# Editing a minibinder against a Bacillaceae Nudix hydrolase domain

A tyrosine set between acidic residues on a loop marked one side of the binding site on this target, a Nudix hydrolase domain-containing protein from Bacillaceae. All structures and outcomes here came from a structure prediction model, and none was checked by experiment.

Target sequence: MAFYKLLGLSDTNIDRQIKIREAVRAIIIQDDLILLLQTITGGYKFPGGGVEEGETCTEALIREVAEETGYTSCRVKEKAGEVVERRIDEYDDRFIFQMNSHFYICELNDFALAAQQLDTYEAELGFIPKWVAIDEAIEENKKAIGKIKNHTWLKRENFVLEELKVMLINH

Starting binder, 63 residues: EKNILERLRESGDLEATRAVIRRALERMGYENKDRIVAEARKMPPEELYDHLERVMDEFLSKR

That tyrosine, target Y91, lay against binder L25, Y30, I36, V55 and E58. The binder's fourth helix ran past target Y121, L125 and W153, and its terminal R63 reached target E64, E68 and E122. Each variant was made from the incumbent, the best design up to that point. Edited residues always belong to the binder.

## H51L, E53Y and E58Y

Together, H51L, E53Y and E58Y may render the binder less potent than the incumbent, according to the prediction. The model could not place this variant reliably. H51 and E53 had only grazed the target, whereas E58 had formed a salt bridge with target R87 and a hydrogen bond with N150. Losing that carboxylate was a plausible cause, though it was not tested alone.

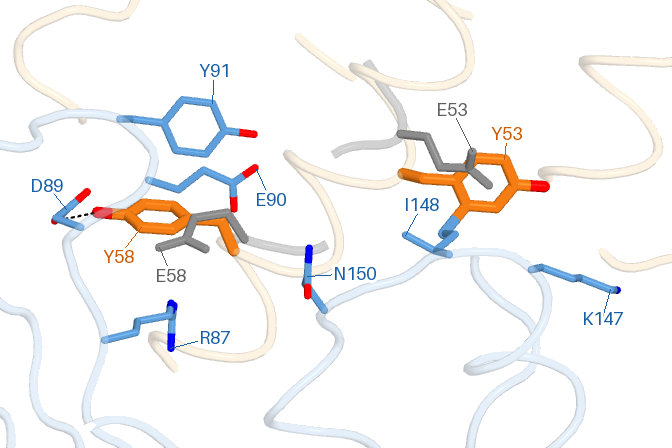
E58Y and E53Y near target R87, Y91, I148 and N150, with old side chains gray, new ones orange and target residues blue. These views use one predicted model apiece and draw its polar contacts as dashes; the discussion ignores those that don't recur across predictions.

## E53K and L60S

Predicted binding deteriorated after E53K and L60S, again with no dependable bound structure. E53 had been peripheral, but L60 had nestled among target T39, L125, F127 and W153. A small, polar serine would fill this largely hydrophobic pocket poorly, which made L60S the likelier culprit.

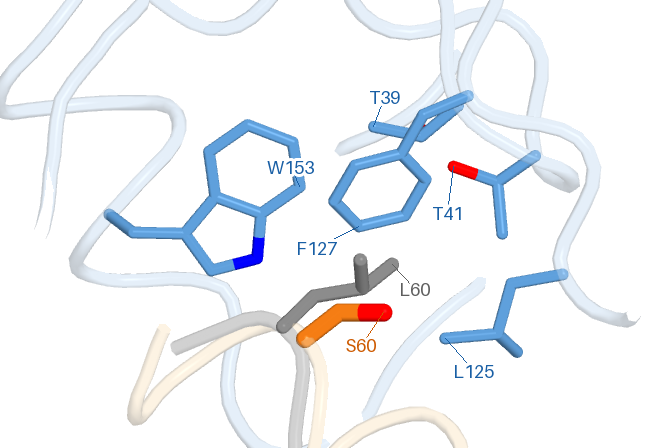
L60S beside target T39, L125, F127 and W153.

## F59W and R63K

From what the model said, F59W with R63K likely had no effect on binding, and the incumbent stayed. W59 kept the phenylalanine's contacts with target Y121 and L125 and extended to E122 and F127. K63 preserved the salt bridges to target E64, E68 and E122. The pair conserved an aromatic ring and a positive charge, which probably explained the tolerance.

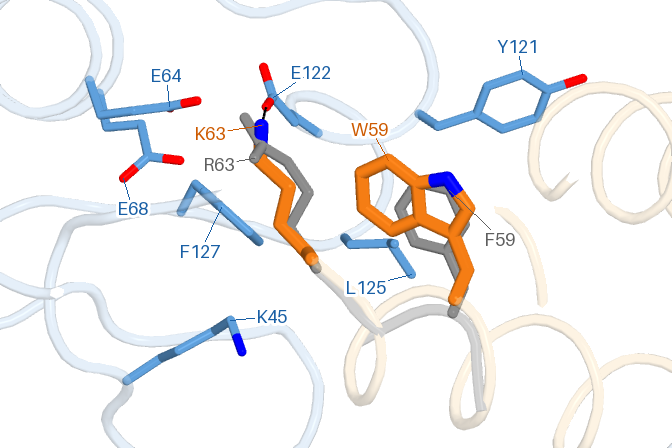
R63K and F59W among target E64, E68, Y121, E122, L125 and F127.

## S61K, K62V and R63N

For the variant carrying S61K, K62V and R63N, computed binding was weaker than the incumbent's, and its placement was uncertain. S61 had hydrogen-bonded to target R87, K62 had paired with D89, and R63 had engaged the glutamate cluster. Neutral asparagine could not replace those last salt bridges, although any of the edits might have contributed.

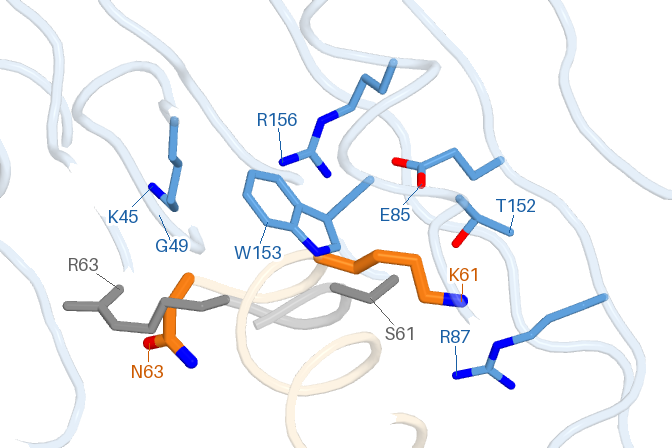
R63N and S61K near target K45, R87, W153 and R156.

## K62R

K62R may render the binder more potent, by the model's estimate, and this variant became the incumbent. The lysine's salt bridge to target D89 disappeared. Arginine kept the contact with F97 and added packing against target R21 and M99, despite lying near the positive R87. The backbones of binder S61 and R63 also gained hydrogen bonds to target R156 and K45, respectively, while S61 lost its bond to R87. The broad guanidinium group may have seated the helix end better.

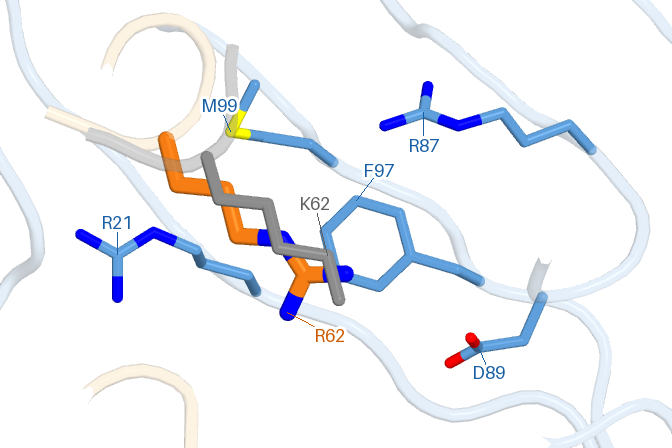
K62R among target R21, R87, D89, F97 and M99.

## D50Y and H51W

Modelled binding remained comparable after D50Y and H51W, which were not kept. Y50 gave up the aspartate's salt bridge to target K149 and found no lasting partner. W51 rested on target Y91, as the histidine had. That salt bridge appeared dispensable, and the larger rings brought no evident benefit.

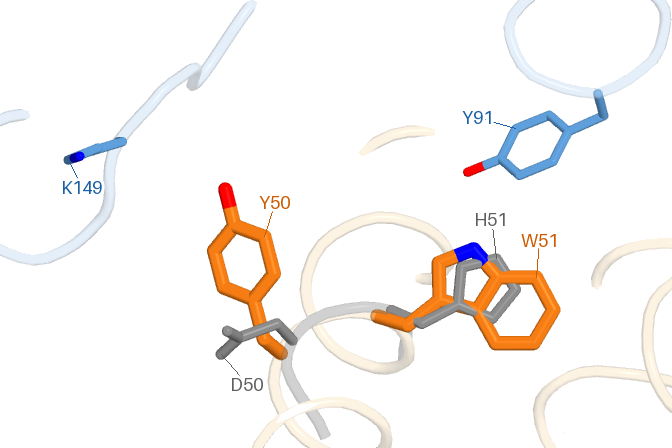
H51W and D50Y near target Y91 and K149.

## D50P and M56R

The model suggested that D50P with M56R likely diminished binding. P50 lost the salt bridge to target K149, a loss tolerated with tyrosine. R56 still touched target L125 but no longer Y121, and binder D57 lost its hydrogen bond to W153. Either a proline in the helix or a charge against a hydrophobic surface could have been responsible.

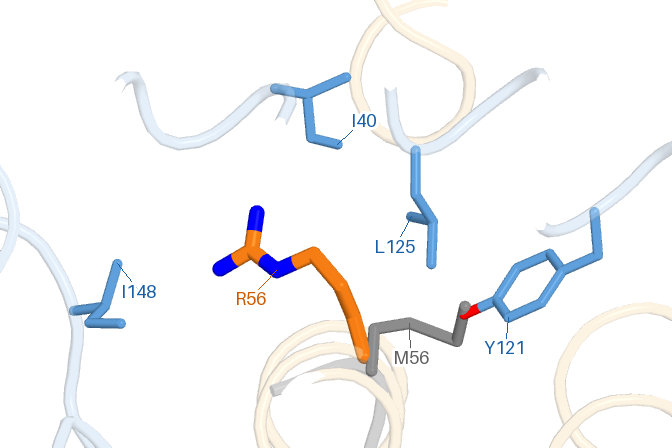
M56R near target I40, Y121, L125 and I148.

## R27N, N32V and F59Y

The R27N, N32V and F59Y variant was predicted to bind far more weakly than the incumbent. N27 lost the arginine's salt bridge to target D119, and V32 lost the asparagine's hydrogen bond to the Y91 backbone. Y59 hydrogen-bonded to D119 and stayed on Y121, but left L125. With several parts of the interface disturbed together, no single edit could be blamed.

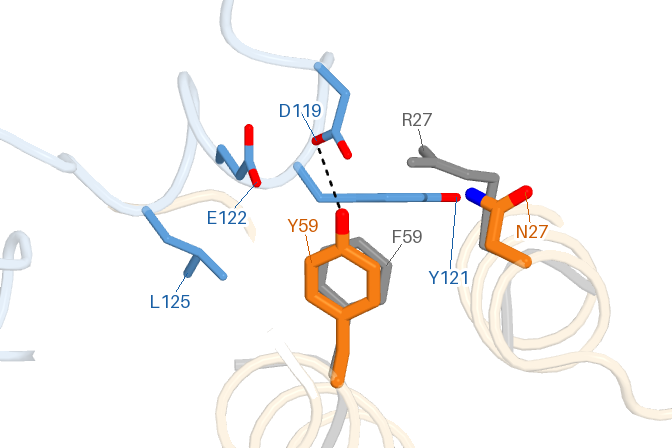
F59Y and R27N around target D119, Y121, E122 and L125.

## N32H

On its own, N32H may render the binder less potent, the prediction indicated. Asparagine had hydrogen-bonded to the backbone of target Y91, whereas histidine made no persistent contact. Binder E58 also lost its packing against Y91, so the effect may have spread beyond the edited loop.

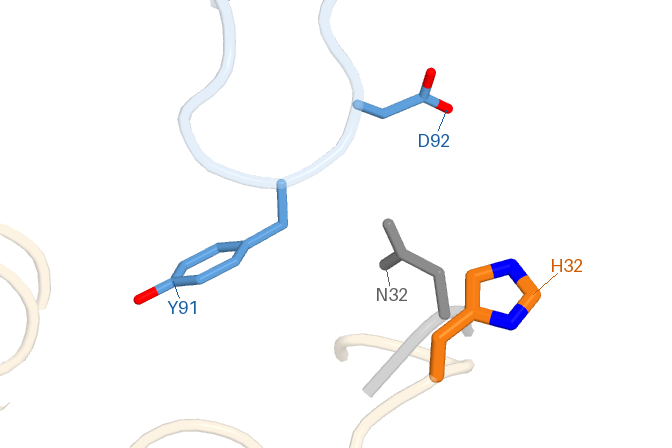
N32H beside target Y91 and D92.

## L25M, E53T and F59I

Expected binding deteriorated after L25M, E53T and F59I. M25 still met target Y91, I59 still met Y121 and L125, and T53 merely brushed I148. Elsewhere, binder I36 lost contact with Y91, S61 its hydrogen bond to R156, and R62 its packing on target R21. Changed side-chain shapes may have loosened the overall fit, but the edited positions' own contacts explained little.

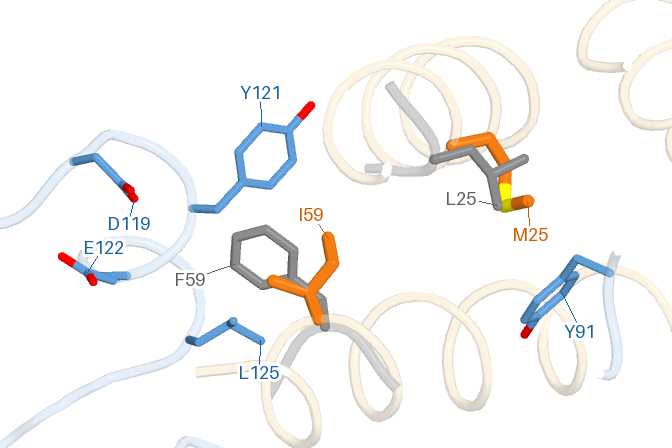
F59I and L25M near target Y91, Y121 and L125.

## D57R

According to the model, D57R likely diminished binding. The aspartate had hydrogen-bonded to target W153 and fitted against N150 and H151, while arginine reached only I148. A short hydrogen-bond acceptor seemed to suit this spot better than a long, positive donor.

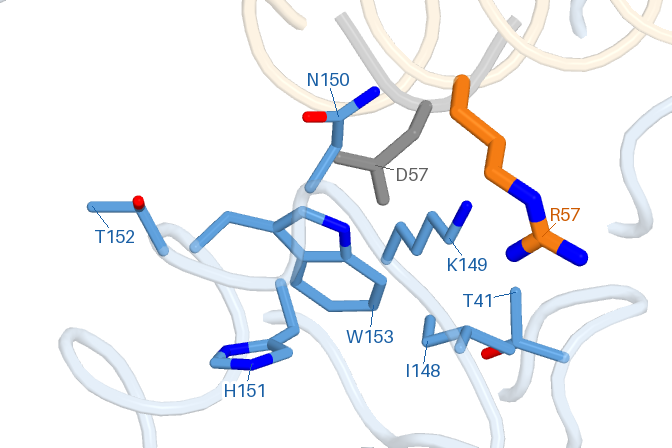
D57R among target I148, N150, H151 and W153.

## N32P

The N32P variant's computed binding was on par with the incumbent's, and the edit was not adopted. Like histidine, proline lost the hydrogen bond to the target Y91 backbone, so that loss alone could not explain the N32H result. Proline may have suited the shape of the binder's loop, or new packing between binder V20 and target Y121 may have compensated.

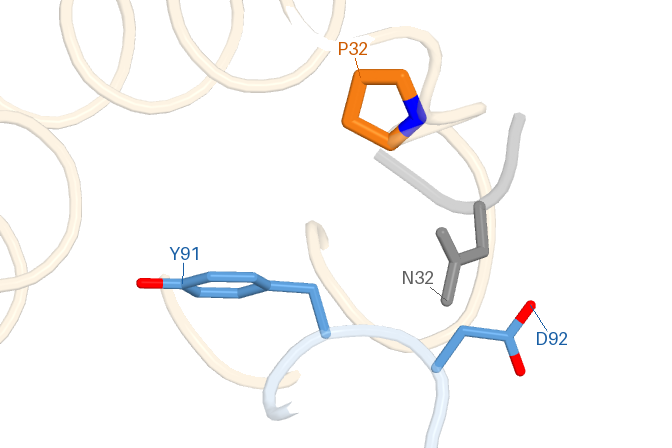
N32P beside target Y91 and D92.

## R23M and R62Y

R23M with R62Y may render the binder less potent, as modelled. M23 lay against target Y121, much as the arginine had. Y62 hydrogen-bonded to and packed against target R21, but lost F97 and M99. This pointed to position 62, where arginine had reached more of the strand surface, although the two edits were not separated.

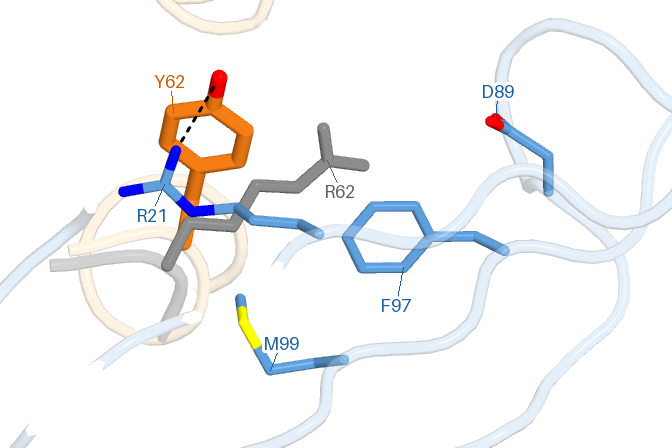
R62Y near target R21, D89, F97 and M99.

## I4L and S61G

Predicted binding improved after I4L and S61G, and both passed into the new incumbent. L4 touched target E124, as isoleucine had. G61 kept the backbone hydrogen bond to target R156 while shedding the serine's contact with W153, and binder L60 lost a backbone hydrogen bond to target K45. The contacts did not explain the gain. Glycine may have eased crowding at the helix end, but it was not tested alone.

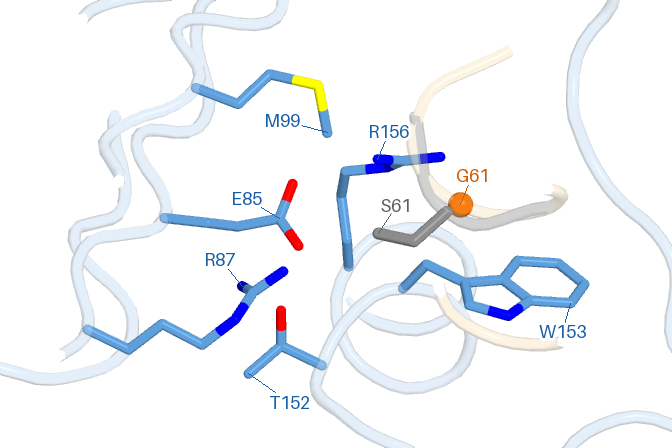
S61G near target R87, W153 and R156.

## R54L

From the model's output, R54L likely diminished binding. Arginine had formed a salt bridge with target E90, and leucine only leaned against K149. Nonpolar contact apparently did not make up for a complementary charge beside the acidic loop.

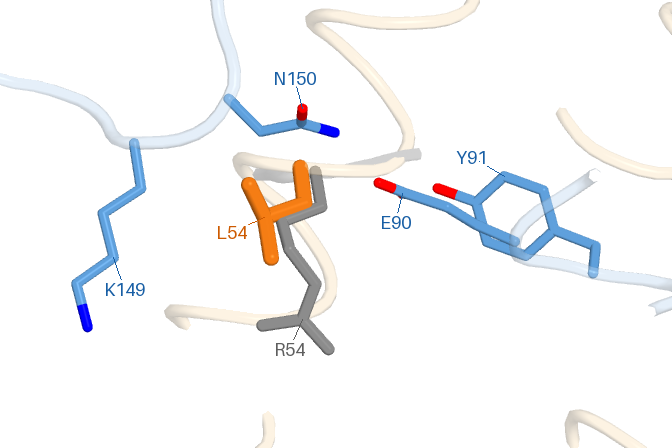
R54L near target E90, Y91, K149 and N150.

## F59M and G61I

With F59M and G61I, computed binding was far weaker than the incumbent's. M59 retained target Y121 and L125, though without an aromatic ring. I61 kept the backbone bond to target R156 and pressed against W153, while binder D57 lost contact with I148. A branched side chain may have crowded position 61, and the missing ring may also have mattered.

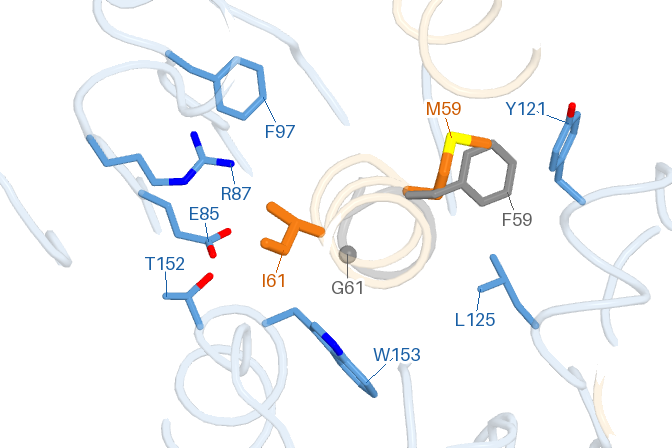
G61I and F59M near target R87, Y121, L125 and W153.

## L5G, D50F and E58R

The combination of L5G, D50F and E58R may render the binder much less potent, by the model's reckoning. G5 lost the leucine's contact with target I40, while F50 gained one with K149. R58 formed a salt bridge with target E90 but put a positive charge next to R87, the glutamate's former partner. That repulsion was a plausible cause, as was a flexible glycine in the first helix.

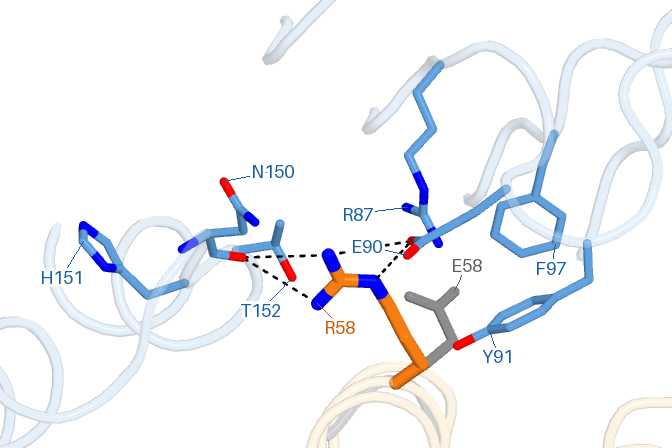
E58R among target R87, E90, Y91 and N150.

## V20E, E53F and M56L

Modelled binding improved after V20E, E53F and M56L, and this variant replaced the incumbent. Where E53 had only skimmed target I148, F53 packed against it and target T41. L56 kept L125 but released Y121, which binder R27 now contacted. E20 lost a backbone hydrogen bond to Y121 and sat near the like-charged target E124.

The new hydrophobic contact at position 53 was the most plausible benefit, though it was not isolated. Tyrosine there had appeared in a variant predicted to bind more weakly, but alongside H51L and E58Y.

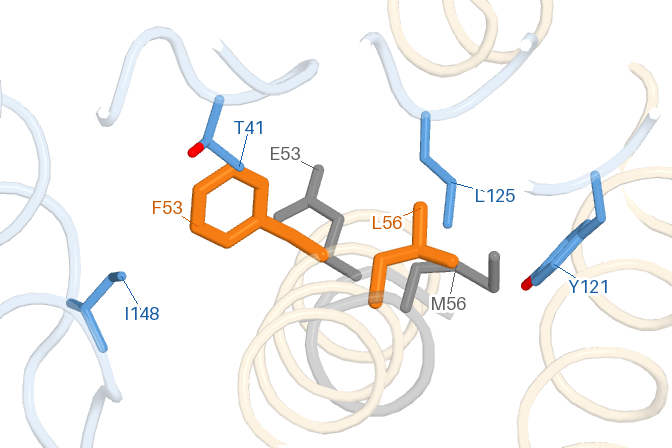
M56L and E53F near target T41, Y121, L125 and I148.

## The resulting design

The overall best design carried I4L, V20E, E53F, M56L, S61G and K62R. It was predicted to bind far better than the starting binder, and the model was confident in its interface.

Final binder sequence: EKNLLERLRESGDLEATRAEIRRALERMGYENKDRIVAEARKMPPEELYDHLFRVLDEFLGRR

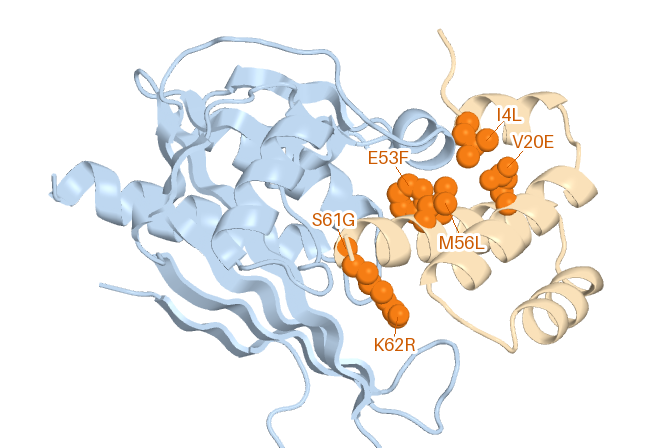
The whole final complex, with the target pale blue, the binder pale orange and side chains that differ from the start as orange spheres.

## What the predictions favored for this target

The predictions favored a fourth helix with a hydrophobic face: L60 in the pocket of target T39, L125, F127 and W153, an aromatic residue at 59 against Y121 and L125, and probably F53 and L56 alongside. Phenylalanine or tryptophan seemed acceptable at 59, while tyrosine appeared only in a much poorer combination. Binder L25, Y30, I36 and V55 enclosed target Y91, although most were never varied.

Around these, the predictions favored matched polar groups. Single edits supported R54 opposite target E90, D57 at W153, and arginine over lysine at 62 beside F97. Combined edits suggested keeping E58 for target R87, R27 for D119, a positive residue at 63 for E64, E68 and E122, and glycine at 61. Positions 50 and 51 tolerated large rings, and position 32 accepted proline.

The clearest edits to avoid were R54L, D57R and N32H. With less certainty, the predictions also argued against a charge at 56, a positive residue at 58, a small polar residue at 60, bulk at 61 and a neutral residue at 63.